# Side-chain requirements for a minibinder against a DUF1795 protein

The target was a DUF1795 domain-containing protein from Micromonosporaceae.

Target sequence: MCKRTDLRPLAELSLTVARTDPKPPLGQPGAACLFEMRTKDGHEANLRVEAATPASEQEARLLYRATAQVTVMTPAGVITGVGDEAEAYTRRSEPGFKYAEYMVRARTGNLVMKVWLAVGGASYAATETLAPKALTLLKATQAAVPTV

Starting binder sequence: MSREQIEEAKRILQEVADLLEEGKVGKAKKKLLKNIKKLKKFFPSVASAIIDIIQNTREEELAQILGQSVDALNDVLDEDAAQ

The predicted pose of the binder on its target:
């Protein structure tokens, strides 16, 4: 996943990757990567890209539905035109700075994906800024992952 | 999944859901973990996700999150059985 993820959609945010950390995904088999990043002003930013490839579409539907609630983030609606099903989530918090989060989850056939983008700053990054970038990352990564 | 596997999965998940509804989170966790080998055989990716939920969810949130996951699984299994 770390070598598979194209970070060019994030270019406008001026993020510097400080660390890449391969992770087990929520749901296996699959792959995940955490990109620990910094803004130009020194605030924390993070990208997590995750894919799980159950052996069947039936299990992928089970996995997608069973993991919807594994987040403390607020549902932000269904996304049409992205995979067979997709949903968005947002969150804002203040762990010493303004931290804006956007996550999209999608299923296409037997592929379940999640992209989580979080950007810290003196003010909250707008959802309208984060959402298109997360969706572009998800679509680009989905095209690069083999399906059954 | 065979019809027999779907029915067995639903039986296990319904027992867990009943325990969670009664507020018996510890018993619900034990019931899931006791049956984890069967669940891994039926749907290995979902079983891995359930283990991760149990291991990584705060105790005060676990009943709600695990209960919602189990209910969602039963709903999908019911939809699949109707097809």
């Amino acid at each position: 996943m770390c070598k598979r993820t194209d970070l060019r959609p994030l270019a406008e945010l001026s993020l510097t990757v400080a660390r890449t950390d391969p992770k087990p995904p929520l749901g296996q088999p699959g792959a995940a990567c955490l990109f620990e990043m910094r803004t130009k002003d020194g605030h924390e930013a993070n990208l997590r890209v995750e894919a799980a490839t159950p052996a069947s579409e039936q299990e992928a539907r089970l996995l997608y539905r069973a993991t919807a609630q594994v987040t403390v983030m607020t549902p932000a609606g269904v996304i049409t035109g992205v995979g067979d099903e997709a949903e968005a989530y947002t969150r804002r918090s203040e762990p010493g700075f303004k931290y804006a989060e956007y996550m999209v989850r999608a299923r296409t056939g037997n592929l379940v994906m999640k992209v989580w983008l979080a950007v810290g700053g003196a003010s909250y990054a707008a959802t309208e800024t984060l959402a298109p970038k997360a969706l572009t990352l998800l679509k680009a990564t989905q095209a690069a992952v083999p399906t059954v | 999944m065979s019809r027999e596997q779907i029915e067995e999965a639903k039986r296990i998940l319904q027992e867990v859901a009943d325990l969670l509804e009664e507020g018996k989170v510890g018993k619900a966790k034990k019931k899931l973990l006791k049956n984890i080998k069967k669940l891994k055989k039926f749907f290995p990716s979902v079983a891995s996700a359930i283990i991760d939920i149990i291991q990584n969810t705060r105790e005060e949130e676990l009943a709600q999150i695990l209960g919602q996951s189990v209910d969602a699984l039963n709903d999908v299994l019911d939809e699949d059985a109707a097809q």

All structures and effects on binding reported here came from computation rather than experiment.

## The surface around target Glu59 and Leu62

The first variant changed binder serine 45 to alanine, glutamate 61 to aspartate, valine 76 to isoleucine and aspartate 80 to alanine. Ser45 had hydrogen-bonded to target Gln28 and Glu59, Glu61 grazed Val72, Val76 lay against Leu62 and Arg65, and Asp80 paired with Arg61. The prediction, in short, was much worse. No reliable complex emerged, leaving the cause unresolved.

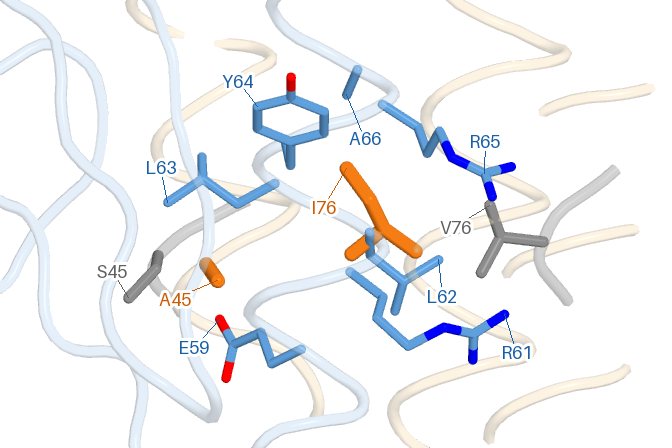
Serine 45 to alanine and valine 76 to isoleucine, overlaid on the earlier pose near target Glu59, Leu62 and Arg65, with old side chains gray, new ones orange and target residues blue. Dashes in these pictures mark polar contacts in a single prediction; the text goes by what most predictions agree on, which may be fewer bonds.

Phenylalanine 43 to tyrosine, alanine 49 to valine, serine 69 to lysine and glutamate 79 to arginine altered contacts with target Leu62, Leu63, Ala66 and Arg65, respectively. Relative to the working design, they made a far poorer predicted binder, without a dependable pose. Arg79 may have been repelled by target Arg61 and Arg65, the glutamate's former partners.

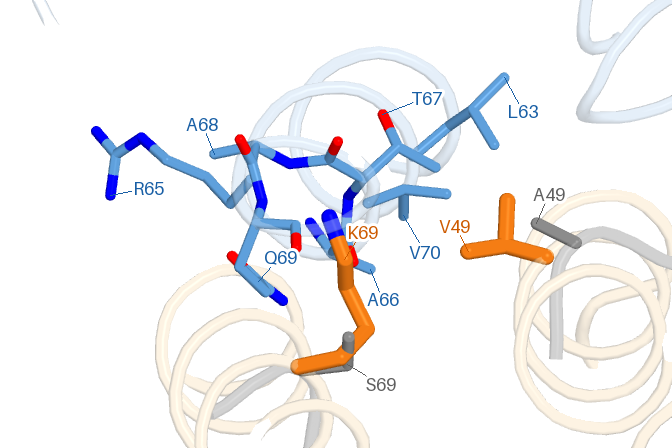
Alanine 49 to valine and serine 69 to lysine, overlaid near target Leu63, Ala66 and Thr67.

Serine 45 to arginine and valine 46 to threonine, both beside target Glu59, accompanied alanine 72 to serine, beside target Arg65. In their presence, modelled binding appeared greatly diminished, and the binder's placement was uncertain. Arginine was perhaps too bulky for the serine's site.

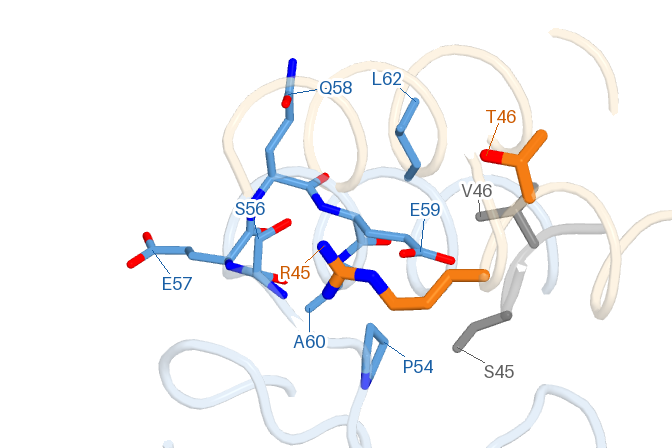
Serine 45 to arginine and valine 46 to threonine, overlaid near target Pro54, Glu59 and Leu62.

Methionine 1 to leucine, phenylalanine 43 to lysine, glutamine 68 to leucine and valine 76 to tyrosine replaced residues touching target Gln58, Glu59, Gln69 and Leu62, respectively. With these, the binder was expected to bind far less avidly. No trustworthy structure remained to explain why.

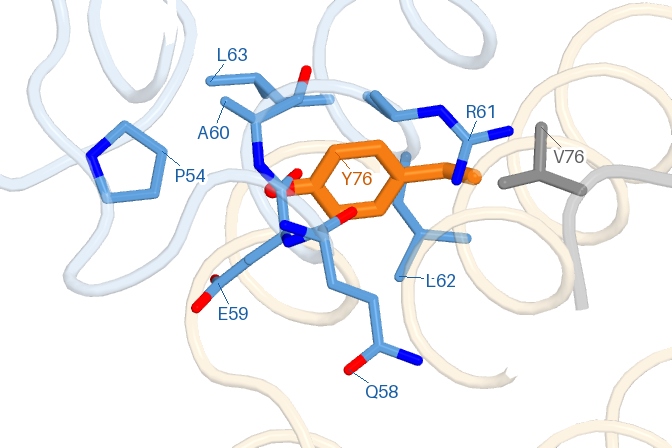
Valine 76 to tyrosine, overlaid near target Gln58, Arg61 and Leu62.

## Target Ala66 and its surroundings

Glutamine 5 to glutamate, away from the interface, was paired with alanine 49 to tyrosine, where alanine had only brushed target Leu26, Leu63 and Thr67. Versus the working design, this variant was predicted to bind better, and it took over that role. Tyr49 lay against target Leu63, Ala66 and Thr67 and hydrogen-bonded to the Ala66 backbone. Its ring probably filled underused space, although binder Ile53 lost contact with target Val70.

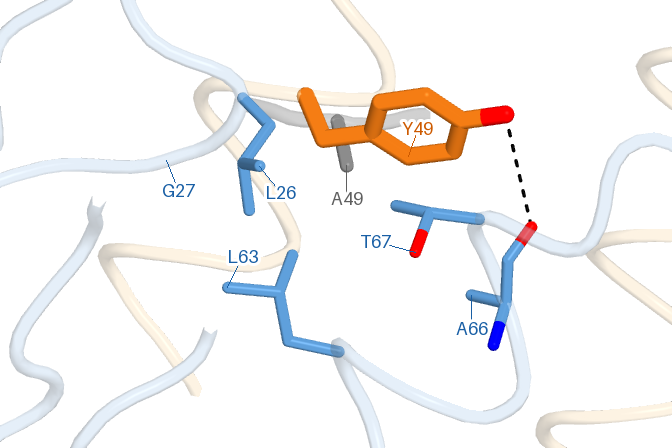
Alanine 49 to tyrosine, with target Leu26, Leu63, Ala66 and Thr67.

The next variant combined methionine 1 to phenylalanine, aspartate 52 to phenylalanine, leucine 73 to isoleucine and leucine 77 to alanine. Met1 had contacted target Gln58, Asp52 skimmed Pro24, and both leucines rested on Leu62. Predicted engagement faded sharply, leaving no credible pose. Reshaping the leucines may have disturbed hydrophobic packing.

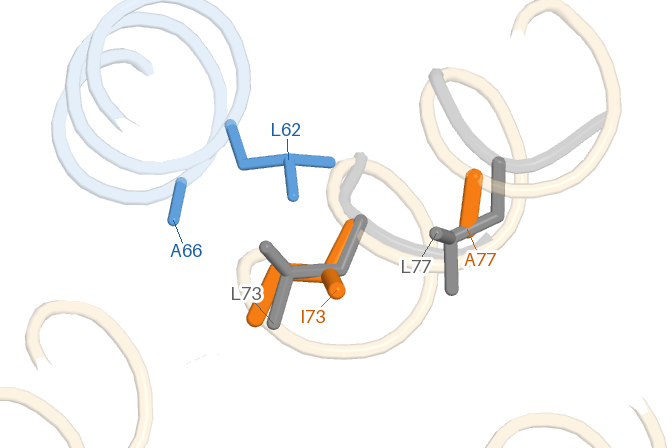
Leucine 73 to isoleucine and leucine 77 to alanine, with target Leu62 and Ala66.

Aspartate 52 to glutamate, near target Pro24, was tried with glutamine 68 to leucine, where glutamine now hydrogen-bonded to target Thr71. In a word, the prediction was worse. Glu52 remained peripheral, while Leu68 met target Gln69 instead, suggesting that the lost hydrogen bond mattered.

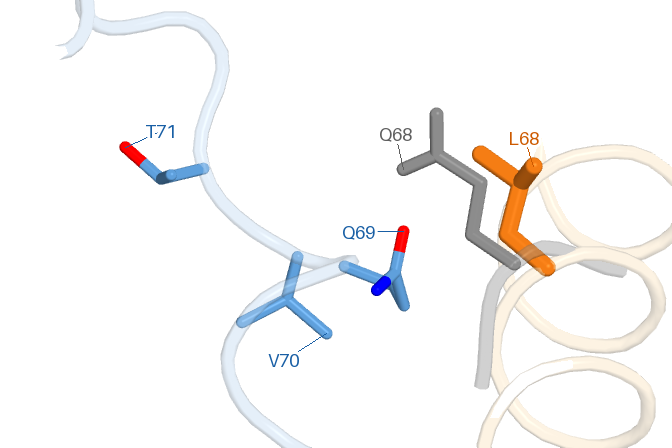
Glutamine 68 to leucine, with target Gln69, Val70 and Thr71.

Glutamine 68 to leucine was then paired with serine 45 to alanine, at the contacts with target Thr71 and Gln28. This made a poorer predicted binder than the working design. Ala45 retained target Pro54 and Glu59, but the hydrogen bonds to Gln28 and Thr71 disappeared, and either loss could have contributed.

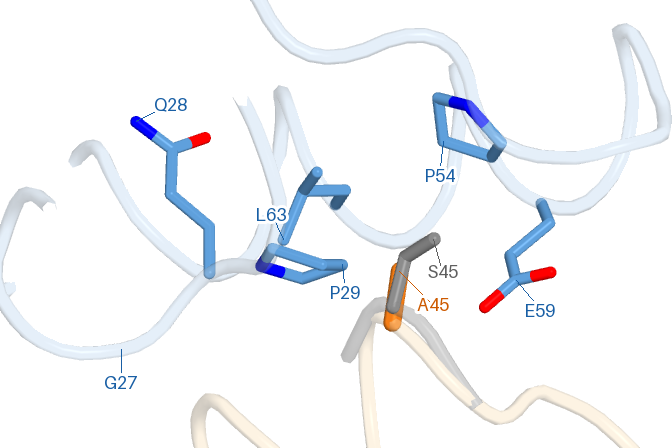
Serine 45 to alanine, with target Gln28, Pro54 and Glu59.

Valine 16 to isoleucine and aspartate 71 to glycine affected residues without stable target contacts. In their presence, computed binding appeared severely diminished, with no settled pose. Contacts could not explain this, though glycine may have destabilized binder helix 4.

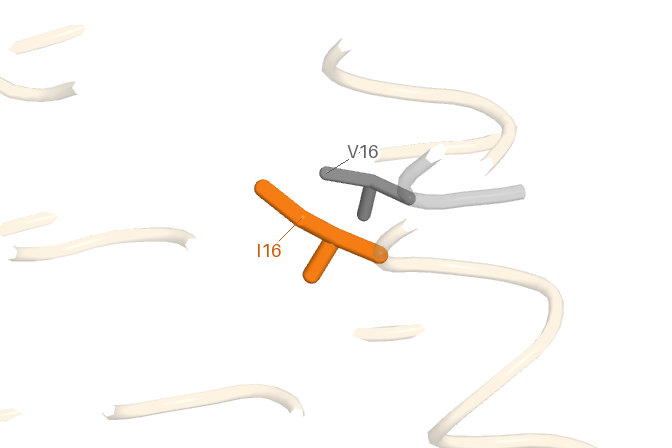
Valine 16 to isoleucine, with no target residue near enough to draw.

Serine 45 to alanine returned with serine 69 to isoleucine; the serines had hydrogen-bonded to the backbones of target Gln28 and Ala66, respectively. The binder was expected to bind less avidly. Both bonds vanished, and binder Tyr49 lost target Leu63, possibly because the branched isoleucine displaced its neighbours.

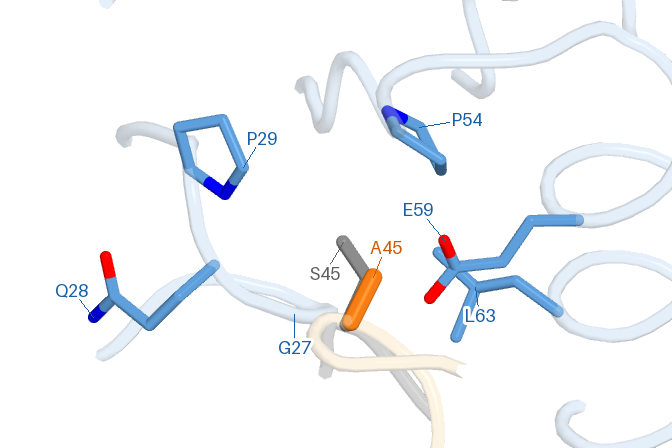
Serine 45 to alanine, with target Gln28, Pro54, Glu59 and Leu63.

## Binder helix 4 and the preceding loop

Serine 45 to alanine, again beside target Gln28 and Glu59, was combined with threonine 57 to alanine and glutamate 61 to aspartate, neither then in steady contact. This variant was predicted to bind far better and became the working design. The pose shifted: Asp61 met target Val72 and formed a salt bridge with Arg91, Ala45 reached Leu63, and Tyr49 hydrogen-bonded to the Val70 backbone. The new bridge plausibly helped, but Ala45 and Asp61 had also appeared in the first variant, so context evidently mattered.

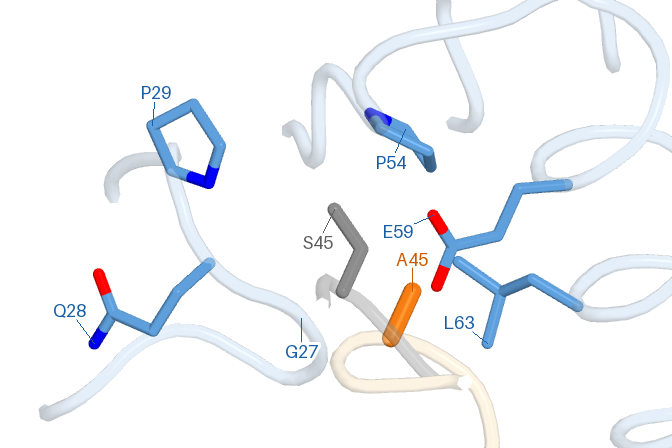
Serine 45 to alanine, with target Pro54, Glu59 and Leu63.

Serine 69 to methionine and valine 76 to leucine enlarged residues that now only grazed target Val70 and Arg65. Modelled engagement fell steeply. Met69 reached target Ala66 and Leu76 reached Gln58 and Leu62, while earlier contacts returned and binder Tyr49 lost its bond to Val70. The added bulk apparently pushed the binder back toward its former pose.

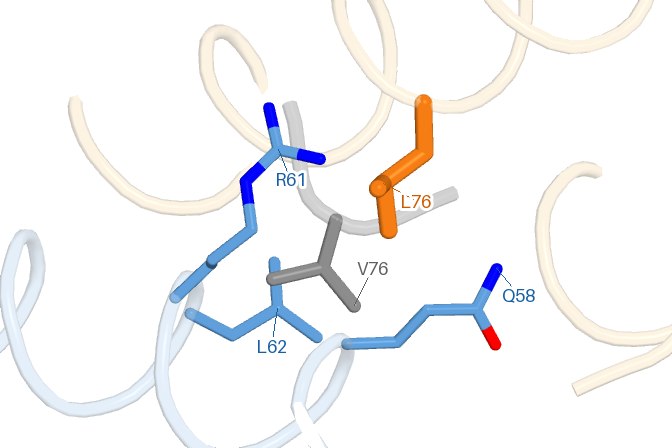
Valine 76 to leucine, with the earlier binder overlaid on the new pose near target Gln58, Arg61 and Leu62.

## The target's Leu26 loop and the interface margins

Asparagine 35 to leucine and lysine 40 to glutamate, both outside the interface, accompanied aspartate 52 to glutamate and isoleucine 53 to alanine. Asp52 had skimmed target Leu26, and Ile53 rested on Val70. The predicted verdict was better, and all four were carried forward. Glu52 lay against target Leu26 and hydrogen-bonded to its backbone, despite nearby Glu50. Binder Ile51 also reached Leu26, and Tyr49 settled against Val70, perhaps using room freed by Ala53.

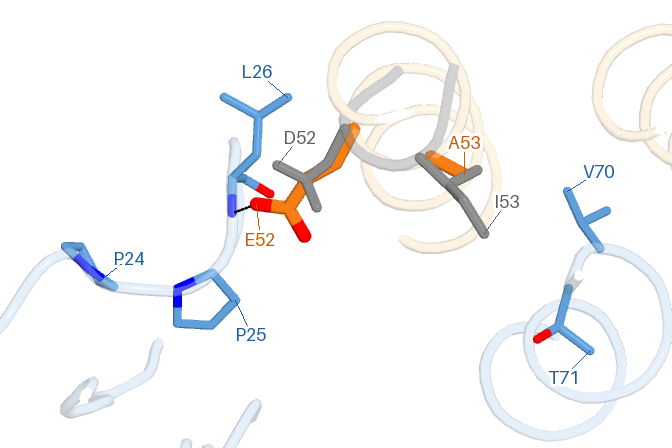
Aspartate 52 to glutamate and isoleucine 53 to alanine, with target Pro24, Leu26 and Val70.

Phenylalanine 43 to asparagine and proline 44 to isoleucine, both near target Glu59, joined aspartate 61 to leucine and aspartate 75 to serine, whose aspartates had bonded to target Arg91 and Gln69. They made a much poorer predicted binder, which could not be placed reliably. Leucine's inability to form the salt bridge was one possible cause.

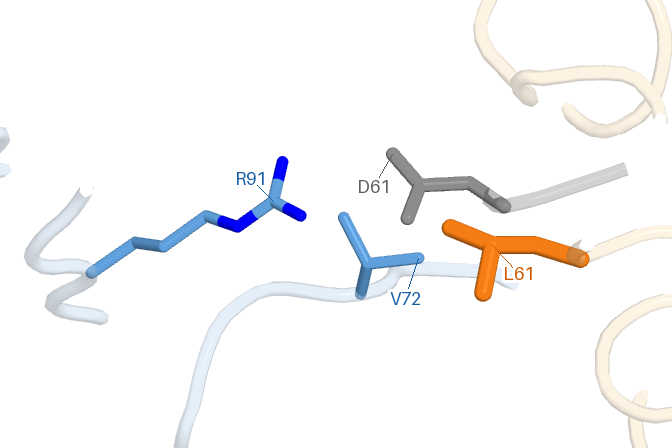
Aspartate 61 to leucine, overlaid near target Val72 and Arg91.

Phenylalanine 42 to valine, off the interface, came with glutamate 52 to lysine, at the contact with target Leu26. Predicted binding appeared diminished. Lys52 paired with target Glu50 but approached Arg48, and both it and binder Ile51 lost Leu26. Holding that loop seemed more valuable than complementing Glu50.

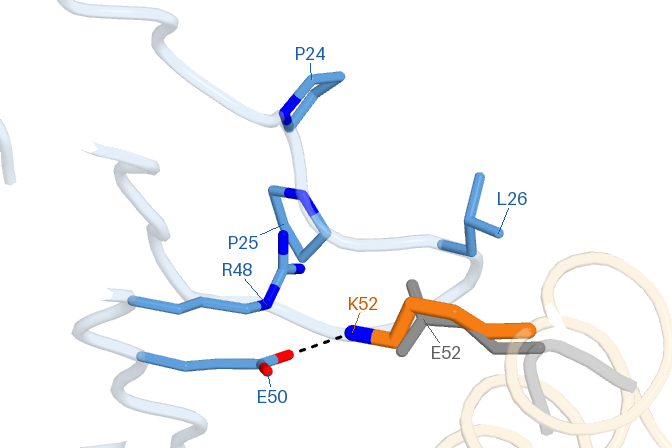
Glutamate 52 to lysine, with target Leu26, Arg48 and Glu50.

Another variant changed alanine 45 to serine, tyrosine 49 to tryptophan, glutamate 52 to aspartate and glutamine 55 to glutamate. Ala45 had touched target Glu59, Tyr49 spanned Leu63 to Val70, and Glu52 and, marginally, Gln55 met Leu26. It was expected to bind less avidly. Ser45 regained target Gln28, Trp49 made broad contacts, and Asp52 paired with Arg48. However, binder positions 48, 51 and 52 lost their contacts with target Leu26 and Gly27, which may have outweighed those gains.

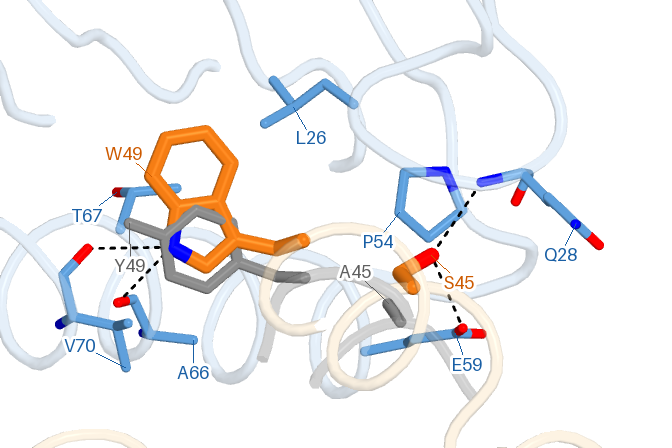
Tyrosine 49 to tryptophan and alanine 45 to serine, with target Leu26, Gln28, Glu59, Ala66 and Val70.

Glutamate 52 to arginine, glutamine 68 to serine and glutamate 79 to aspartate altered partners of target Leu26, Thr71 and Arg65, respectively. Versus the working design, the variant bound worse in the model. Asp79 kept its salt bridge, but Arg52 traded Leu26 for target Pro24 and Glu50, and Ser68 seemed too short to reach Thr71 effectively.

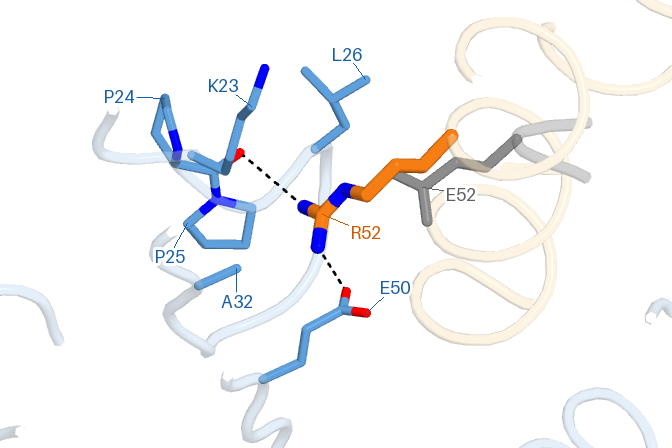
Glutamate 52 to arginine, with target Pro24, Leu26 and Glu50.

Serine 48 to threonine and aspartate 75 to glutamate changed residues hydrogen-bonded to target Gly27 and Gln69. Predicted engagement faded. Glu75 kept Gln69 and added a bridge to target Arg65, but Thr48 lost its bond and binder Ile51 left Leu26, again suggesting a looser hold on the loop.

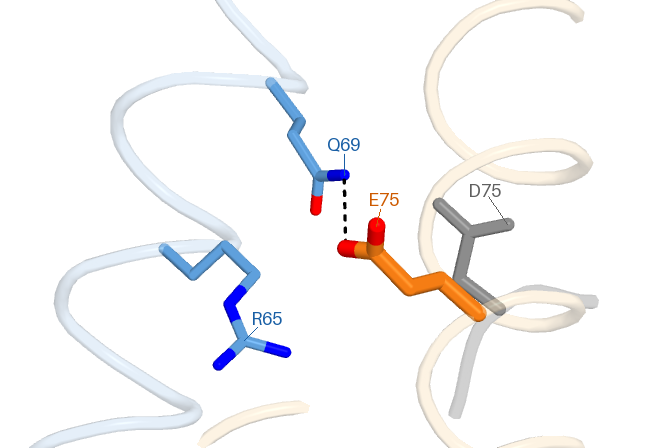
Aspartate 75 to glutamate, with target Arg65 and Gln69.

Tyrosine 49 to aspartate, glutamine 64 to glutamate and glutamine 68 to leucine replaced residues that had, respectively, covered target Leu63 to Val70, brushed Val72 and bonded to Thr71. In a word, the prediction was worse. Glu64 met target Val72, and Asp49 paired with Lys114 but approached Glu50 and relinquished Ala66 and Val70. That lost coverage and the missing Thr71 bond were likely costs.

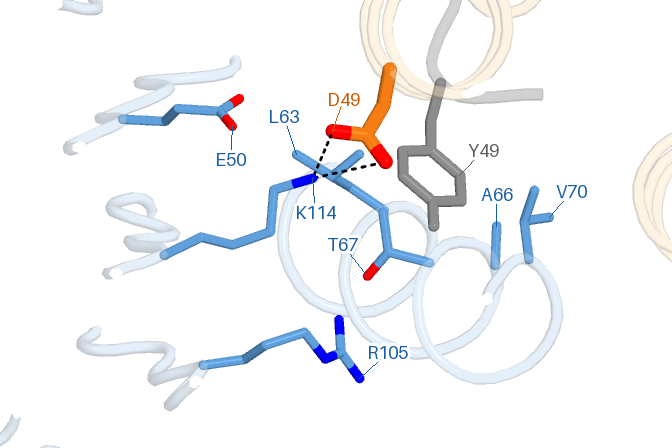
Tyrosine 49 to aspartate, with target Glu50, Leu63, Val70 and Lys114.

## The interface as a whole

The best design was the variant that added Leu35, Glu40, Glu52 and Ala53 to the previously retained Glu5, Tyr49, Ala45, Ala57 and Asp61. Its interface was confidently modelled, and it was predicted to bind far better than the starting design.

Final binder sequence: MSREEIEEAKRILQEVADLLEEGKVGKAKKKLLKLIKKLEKFFPAVASYIIEAIQNAREEDLAQILGQSVDALNDVLDEDAAQ

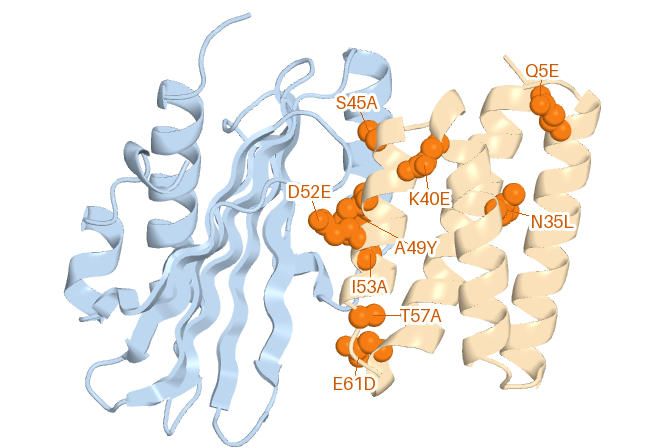
The final complex, with the target pale blue, the binder pale orange and side chains differing from the start as orange spheres.

Because mutations were always tested in groups, individual preferences remained inferences. The predictions favored tyrosine at binder position 49, covering target Leu63, Ala66, Thr67 and Val70, with small Ala45 and hydrophobic Val46 nearby. Binder Ser48, Ile51 and Glu52 held the target's Leu26 loop through packing and hydrogen bonds to its backbone. Along helix 4, the favored arrangement placed Asp61 against target Arg91, Ile65 over Val70 to Val72, Gln68 at Thr71, Asp75 at Gln69 and an acid at position 79 beside Arg65.

The predictions argued against larger residues at binder positions 69 and 76, replacing Gln68 with leucine or serine, and glycine at position 71. Above all, they disfavored gaining a salt bridge at the expense of the Leu26 loop or the surface covered by Tyr49.